# Swap by swap: a nanobody against RelE

The target is the addiction module toxin RelE from Candidatus Kaiserbacteria, possibly just one domain of it.

Target sequence: MYSIVSSHRFSRSLKKIQTSGTFSTSAASNFELIVICLKRGQAVLTTRRDHALASDMSAYRECHIKGDLLLVYRRFDSELIIELVDIGTHAQIFG

Starting nanobody, numbered sequentially along the chain: QVQLVESGGGSVQAGGSLRLSCAASGSDFDINTMGWYRQAPGKQRELVAAILAGIVIYYADFVKGRFTISRDNAKNTVYLQMNSLKPEDTAVYYCKAVAIDRRNPDDVYDYWGQGTQVTVSS

Structure prediction before any mutation:
Amino acid sequence: MYSIVSSHRFSRSLKKIQTSGTFSTSAASNFELIVICLKRGQAVLTTRRDHALASDMSAYRECHIKGDLLLVYRRFDSELIIELVDIGTHAQIFG
Amino acid sequence: QVQLVESGGGSVQAGGSLRLSCAASGSDFDINTMGWYRQAPGKQRELVAAILAGIVIYYADFVKGRFTISRDNAKNTVYLQMNSLKPEDTAVYYCKAVAIDRRNPDDVYDYWGQGTQVTVSS
Repeated sequence: MYSIVSSHRFSRSLKKIQTSGTFSTSAASNFELIVICLKRGQAVLTTRRDHALASDMSAYRECHIKGDLLLVYRRFDSELIIELVDIGTHAQIFG
Repeated sequence: QVQLVESGGGSVQAGGSLRLSCAASGSDFDINTMGWYRQAPGKQRELVAAILAGIVIYYADFVKGRFTISRDNAKNTVYLQMNSLKPEDTAVYYCKAVAIDRRNPDDVYDYWGQGTQVTVSS
């Protein structure tokens, strides 16, 4: 079973979306389900549109929590660690 | 299996404070999430606050900075500090844990405490 850690970038981004009120109860529930899947070493469901990021970010994966709200993470299979890297809309993460 | 024991409820005047505690016991489980729900008479149970994956703190909109959730990992205990209490906060408060069975990780369970009454008088 994987351990979950978070980056400073994830923590800052989460605070921003919580302060703006865009982190709803349903987003929180979906986040919990995604983390449980990641801890169990399971693939994130296709309904969450999980995929590797392009090019020089290809070590990172993104999946959809709800609508345009994305989770960016990395998986370290040898260490059994999932790092939560960023959270936010596409514009907030990439823009 | 996980057992949850809540404490700290009671009666206070509006503007007062209470601190709820919930101790979780059970050695064969990874406790992914701990949180607090509440239910007033005639209403549905609603999320108050949670610590998701031991990392992400979530508060319902009605909390508006009045409540603080925290967790003591050494004691497997979650706390809810409730300040600036209003009569609308009167409810039974329930502790919830979401746990993954370490021996069978396909098994994920919700565990609930028995509930503790919070009454806020005007």

Every structure and binding effect here is computed, and none has been measured.

## N32S

The binder's Asn32, in CDR1, rests against target Ile36 and hydrogen-bonds to target Lys39. Compared with the incumbent, our best design so far, does N32S improve predicted binding? No, it is about on a par, so the starting design stays. Serine only grazes both residues, suggesting that asparagine's contacts add little here.

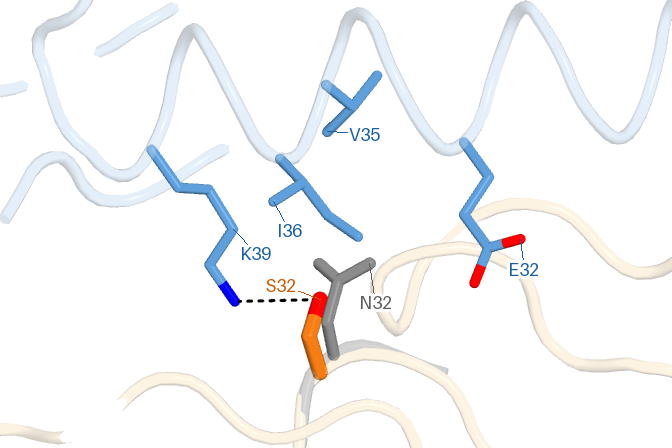
N32S near target Ile36 and Lys39, with the old side chain gray, the new one orange and the target's residues blue. The close-ups each come from a single predicted structure, whose polar contacts are dashed; the text counts only contacts that most of the models share.

## D30Y, N32W and V108Y

The binder's Asp30 touches target Met1 and forms a salt bridge with Lys39. Asn32 meets target Ile36 and Lys39, and Val108 meets target Ile36 and Arg40. Judge the mutant that makes all three aromatic: does predicted binding drop? Yes, steeply. No reliable placement emerges. Crowding or the lost salt bridge could be responsible, but we cannot single out a swap.

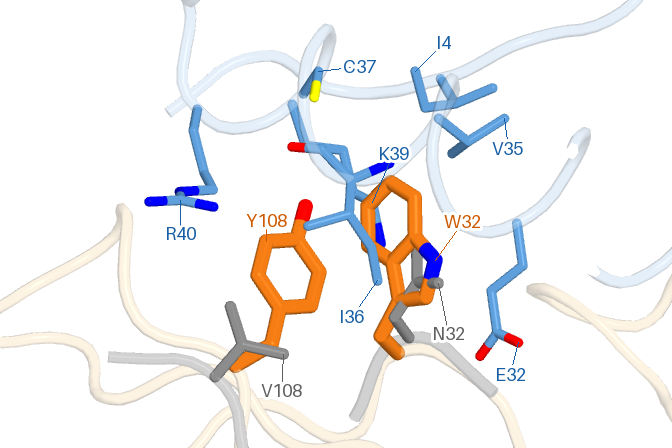
N32W and V108Y, overlaid on the earlier pose, near target Ile36, Lys39 and Arg40.

## V56F

In CDR2, the binder's Val56 nestles among target Phe10, Leu14, Phe23 and Phe31. Is predicted binding worse or better with V56F? Worse, most likely. The mutant has no dependable pose, perhaps because this hydrophobic pocket lacks room for a ring.

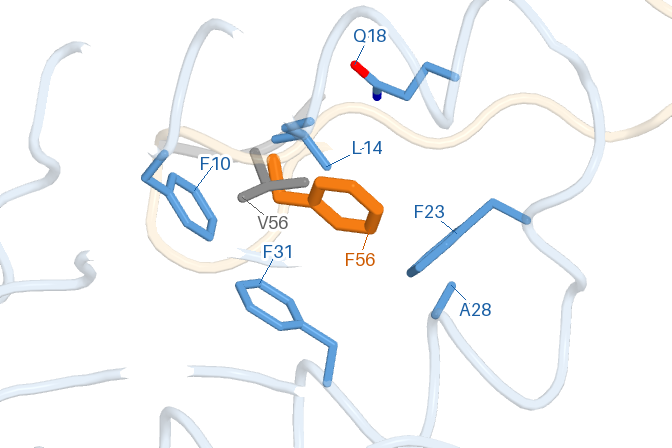
V56F among target Phe10, Leu14, Phe23 and Phe31.

## D106Y

In CDR3, the binder's Asp106 holds target Arg40 by a salt bridge and a backbone hydrogen bond. Does D106Y improve on the incumbent? Yes, predicted binding improves, and this mutant takes over. Tyrosine lies against target Arg40 and Gln42, while the binder's Pro105 gains packing with Met1 and Arg40. A broad ring against arginine may be worth more than an exposed charge pair.

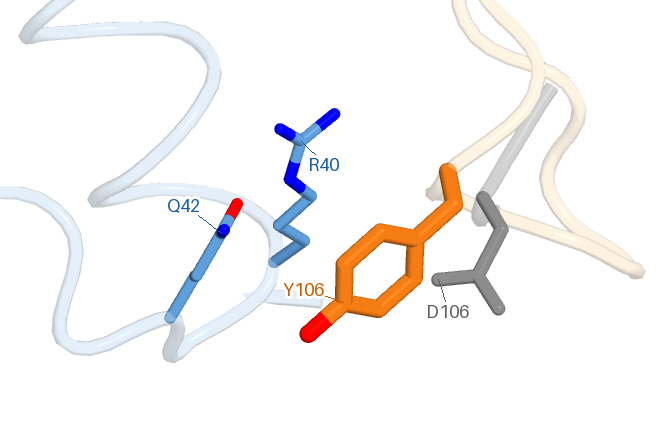
D106Y beside target Arg40 and Gln42.

## A53V

The binder's Ala53 touches target Val35. Judge A53V: does modelled binding fall? Yes, it falls. Valine adds target Phe31 and Glu32, but the binder's Asn32 trades packing on Ile36 for Lys39, Ile55 leaves target Ser6, and Pro105 leaves Met1. With these neighbors, the added bulk seems to shift the fit.

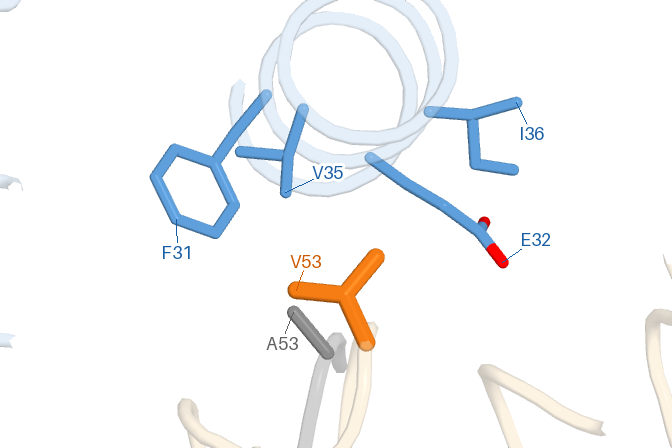
A53V near target Phe31, Glu32 and Val35.

## N32S with Tyr106 in place

The binder's Asn32 still meets target Ile36 and Lys39. Do we expect worse or better binding from N32S now? Worse, most likely. Serine again makes only glancing contact, and this time the binder's Ile55 and Tyr106 lose their packing with target Ser6 and Arg40, respectively. A swap's cost apparently depends on its surroundings.

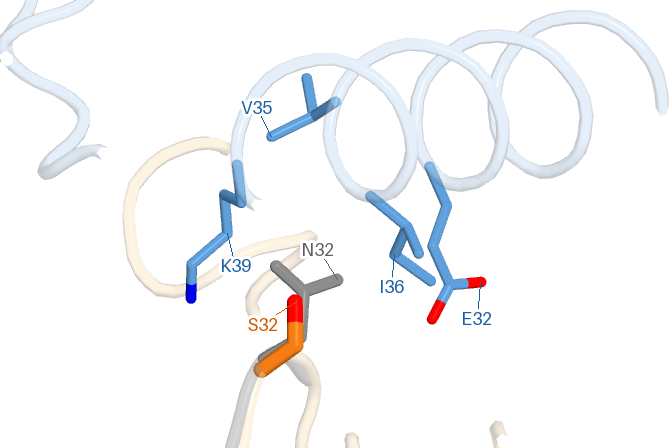
N32S near target Ile36 and Lys39.

## N32S, A53V and P105T

The binder's Asn32 contacts target Ile36 and Lys39, and Ala53 contacts Val35. Pro105 lies against target Met1 and Arg40, bonding to the latter through its backbone. Does swapping all three beat the incumbent? Yes, predicted binding rises, and all three are carried forward.

Ser32 hydrogen-bonds to target Lys39, Val53 finds no steady partner, and Thr105 only brushes Arg40. That arginine gains packing from the binder's Ile100 and a backbone hydrogen bond from Tyr106. Removing proline may let CDR3 resettle, but P105T is never tested alone. Notice that two swaps that hurt separately can belong to a better combination.

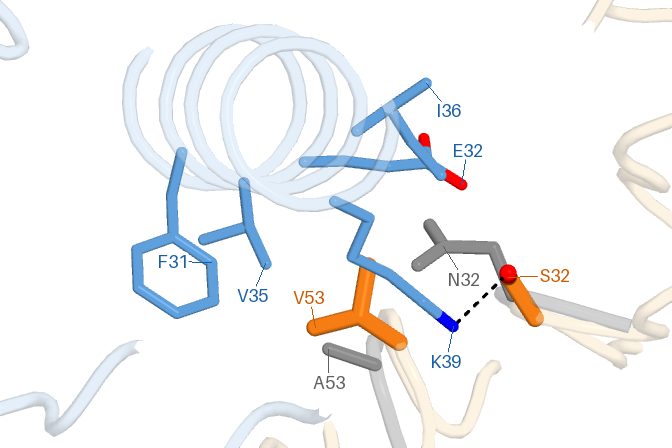
N32S and A53V near target Glu32, Val35, Ile36 and Lys39.

## T33I, I57V and Y106E

The binder's Thr33 hydrogen-bonds to target Glu32, Ile57 skims target Gln18, and Tyr106 bonds through its backbone to target Arg40. Judge this triple mutant: does predicted binding drop? Yes, sharply, and no trustworthy pose remains. Losing threonine's hydroxyl or tyrosine's ring could matter, though the effects cannot be separated.

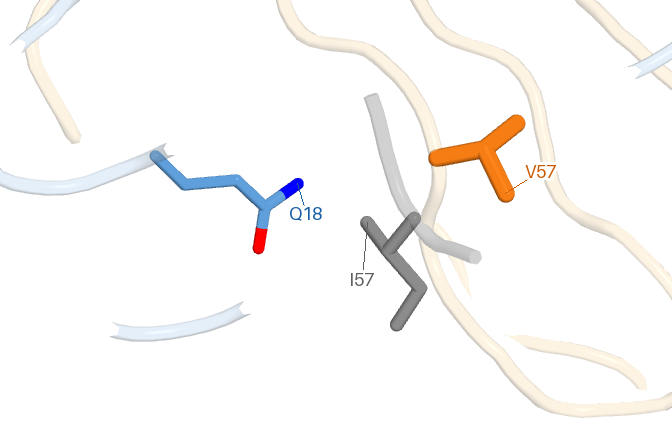
I57V, overlaid on the earlier pose, beside target Gln18.

## D30P

The binder's Asp30 still touches target Met1 and pairs with Lys39. Does D30P make computed binding worse or better? Much worse, most likely. The binder finds no convincing placement. Proline removes the charge and constrains the backbone, and either could unsettle CDR1.

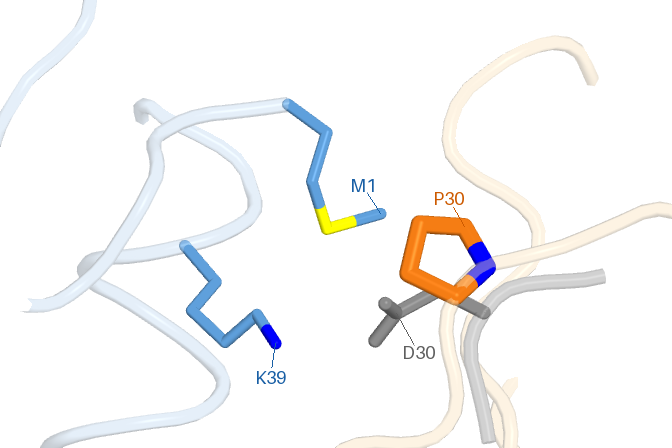
D30P near target Met1 and Lys39.

## Y58I

The binder's Tyr58 leans on target Thr25. Compared with the incumbent, does Y58I improve binding? Yes, the prediction improves, and we keep the swap. Isoleucine makes only faint contact with target Ala28, so the contacts do not explain the gain.

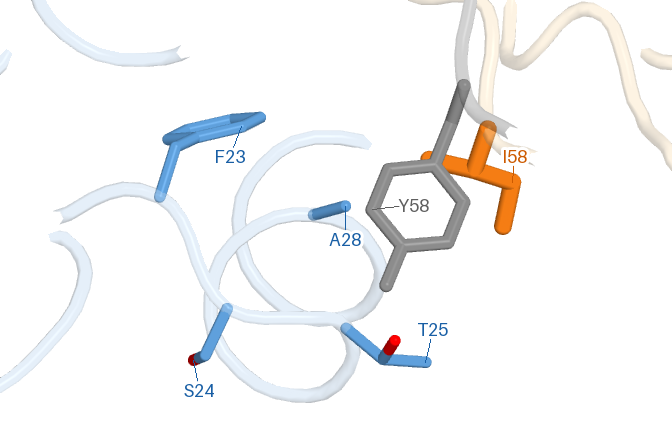
Y58I near target Thr25 and Ala28.

## L52Q

The binder's Leu52 sits against target Ala28 and Glu32. Judge L52Q: is binding expected to drop? Yes, a long way. No reliable pose is found. A polar amide probably substitutes poorly for leucine's nonpolar fit against this helix.

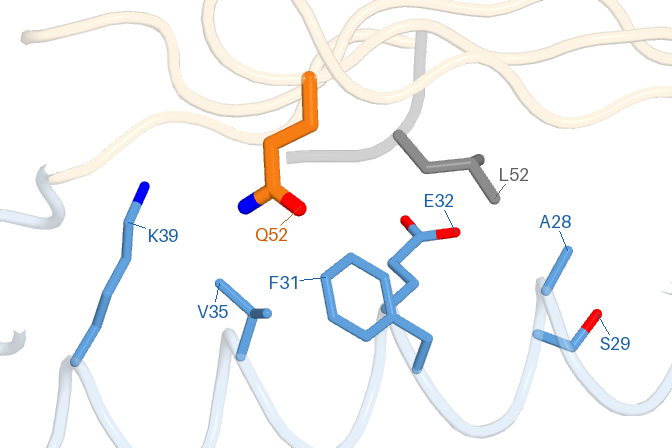
L52Q near target Ala28 and Glu32.

## V98E, Y106F and V108T

The binder's Val98 grazes target Glu32 and Ile36, and Val108 touches Ile36 and Arg40. Tyr106 now lies against target Met1 and Arg40, hydrogen-bonding with both. Is predicted binding worse or better with these swaps? Far worse, most likely.

Glu98 brings a negative charge close to target Glu32. Phe106 only skims Arg40 and Gln42, while Thr108 hydrogen-bonds to Arg40. Contacts from the binder's Ser32, Thr33 and Val53 also vanish. Repulsion and the missing tyrosine hydroxyl are plausible causes, though neither is isolated.

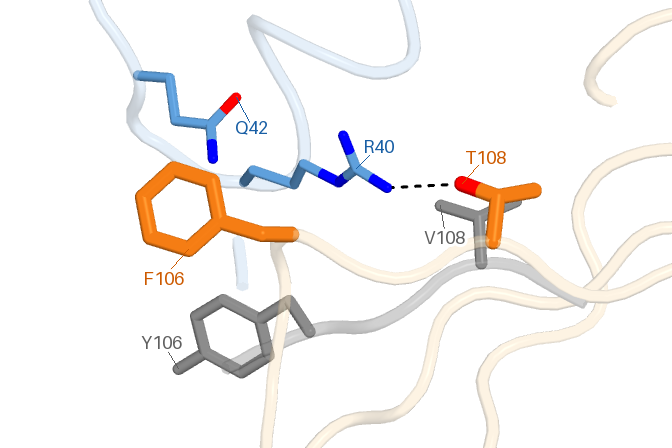
Y106F and V108T near target Arg40 and Gln42, with the old binder overlaid on the new pose.

## D30G

We return to the binder's Asp30, against target Met1 and paired with Lys39. Does D30G improve on the incumbent? No, predicted binding declines greatly. Glycine scarcely reaches Met1 and forms no salt bridge. The binder's Ser32 also loses target Lys39, and Ile55 loses Phe10 and Phe31. With flexible glycine and rigid proline both faring badly, the aspartate itself looks like an anchor.

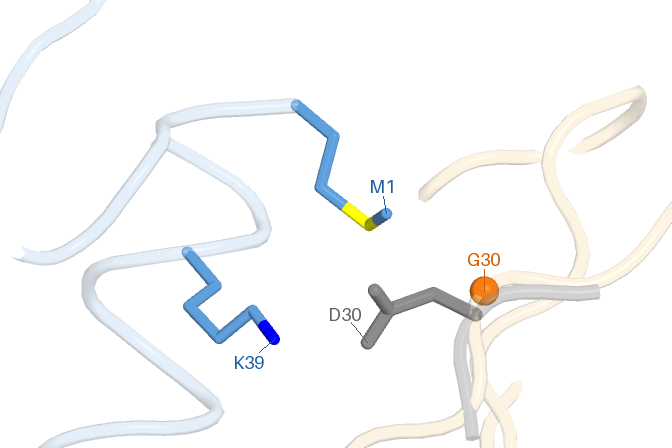
D30G near target Met1 and Lys39.

## S32T

The binder's Ser32 hydrogen-bonds to target Lys39. Judge S32T: does modelled binding drop? No, it holds about steady, and serine stays. Threonine keeps the bond and adds contact with target Ile36, so its extra methyl seems tolerated but unrewarded.

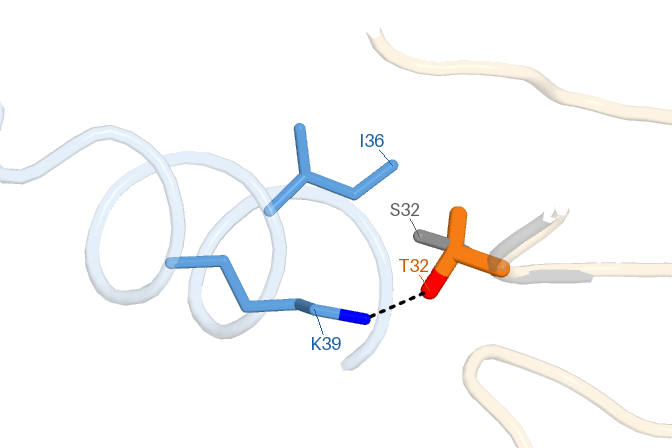
S32T beside target Ile36 and Lys39.

## I55V

The binder's Ile55 rests against target Phe10 and Phe31. Should we expect worse or better binding from I55V? Most likely neither, so isoleucine stays. Valine keeps both partners and adds target Leu84, suggesting that either branched side chain suits this hydrophobic patch.

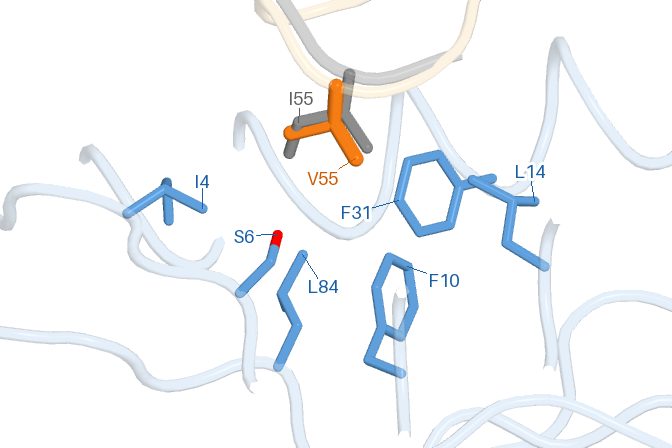
I55V near target Phe10, Phe31 and Leu84.

## V53L, I55V and Y106S

The binder's Val53 now touches target Phe31, Glu32, Val35 and Ile36. Ile55 meets target Phe10 and Phe31, and Tyr106 holds Met1 and Arg40. Does this mutant bind better than the incumbent? No, it is predicted to bind far worse.

Leu53 retains only Glu32 and Val35, Val55 moves to target Ile4, and Ser106 keeps just the backbone bond to Arg40. The binder's Val56 also loses target Phe23. Since I55V alone is neutral, suspicion falls on the other swaps or on the combination.

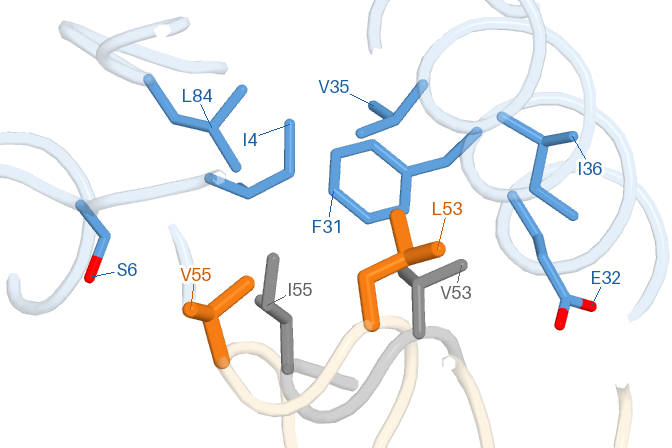
V53L and I55V near target Ile4, Phe31, Glu32 and Val35.

## D107S

The binder's Asp107 lies just within reach of target Arg40. Judge D107S: does predicted binding fall? No, it stays about level, and the incumbent remains. Serine's contact is just as light, so this charge probably contributes little.

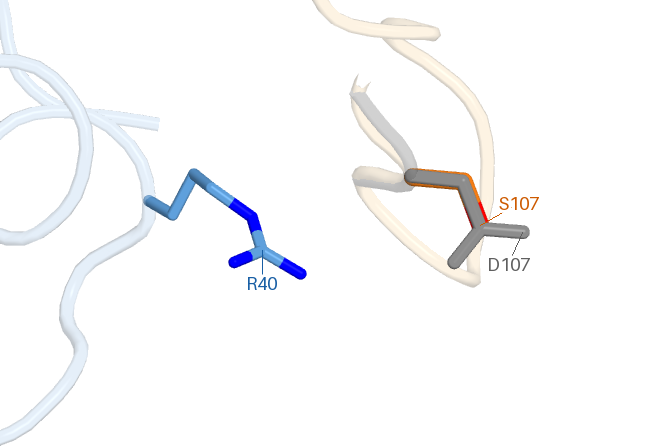
D107S beside target Arg40.

## L52R

The binder's Leu52 still rests against target Ala28 and Glu32. Is computed binding worse or better with L52R? Much worse, most likely, with no dependable pose. Arginine could in principle pair with Glu32, but this result and glutamine's suggest that the site favors nonpolar packing.

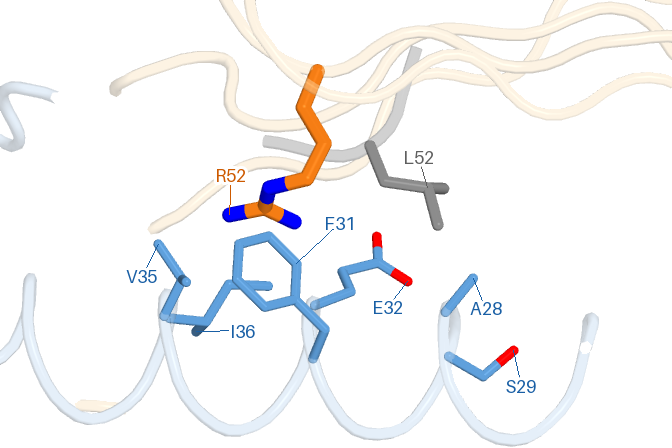
L52R, overlaid on the earlier pose, near target Ala28 and Glu32.

## L52M, V53I and R102Q

The binder's Leu52 meets target Ala28 and Glu32, Val53 spans target Phe31, Glu32, Val35 and Ile36, and Arg102 brushes Met1. Do these swaps improve on the incumbent? No, predicted binding declines steeply.

Met52 keeps leucine's partners and Gln102 settles against Met1, but Ile53 retains only Phe31 and Val35, and the binder's Ile55 loses Phe31. CDR2 may be sensitive to shape as well as polarity, though no single swap can be blamed.

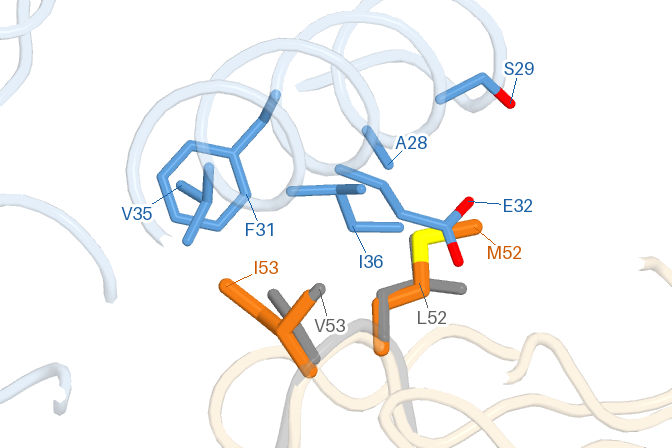
L52M and V53I near target Ala28, Phe31, Glu32 and Val35.

## The final design

The best design overall carries N32S, A53V, Y58I, P105T and D106Y. It is predicted to bind far better than the start, with a confidently modelled interface.

Final sequence: QVQLVESGGGSVQAGGSLRLSCAASGSDFDISTMGWYRQAPGKQRELVAAILVGIVIIYADFVKGRFTISRDNAKNTVYLQMNSLKPEDTAVYYCKAVAIDRRNTYDVYDYWGQGTQVTVSS

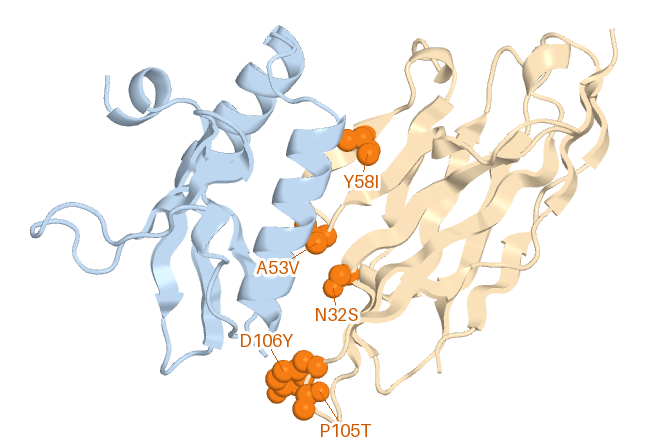
The whole final complex, with the target pale blue, the binder pale orange and the side chains that differ from the start as orange spheres.

## What does this target want?

The predictions favor compact hydrophobic side chains in the binder's CDR2: Leu52 against target Ala28 and Glu32, Val53 along the same helix, isoleucine or valine at 55 against Phe10 and Phe31, and Val56 among Leu14, Phe23 and Phe31. The backbone of binder Ile57 bonds to target Gln18, and isoleucine beats tyrosine at 58 for unclear reasons.

In CDR1, they favor Asp30 and a small hydroxyl side chain at 32, both facing target Lys39, while Thr33 bonds to target Glu32. In CDR3, they favor Tyr106 against target Met1 and Arg40, with the binder's Ile100 and Val108 also packing around that arginine. Ser32, Val53 and Thr105 are supported only as a set.

The predictions argue against losing the binder's Asp30, putting glutamine or arginine at 52, or forcing phenylalanine into 56. Less certainly, since these swaps come in groups, they discourage an acid near target Glu32, anything larger than valine at 53, and giving up Tyr106.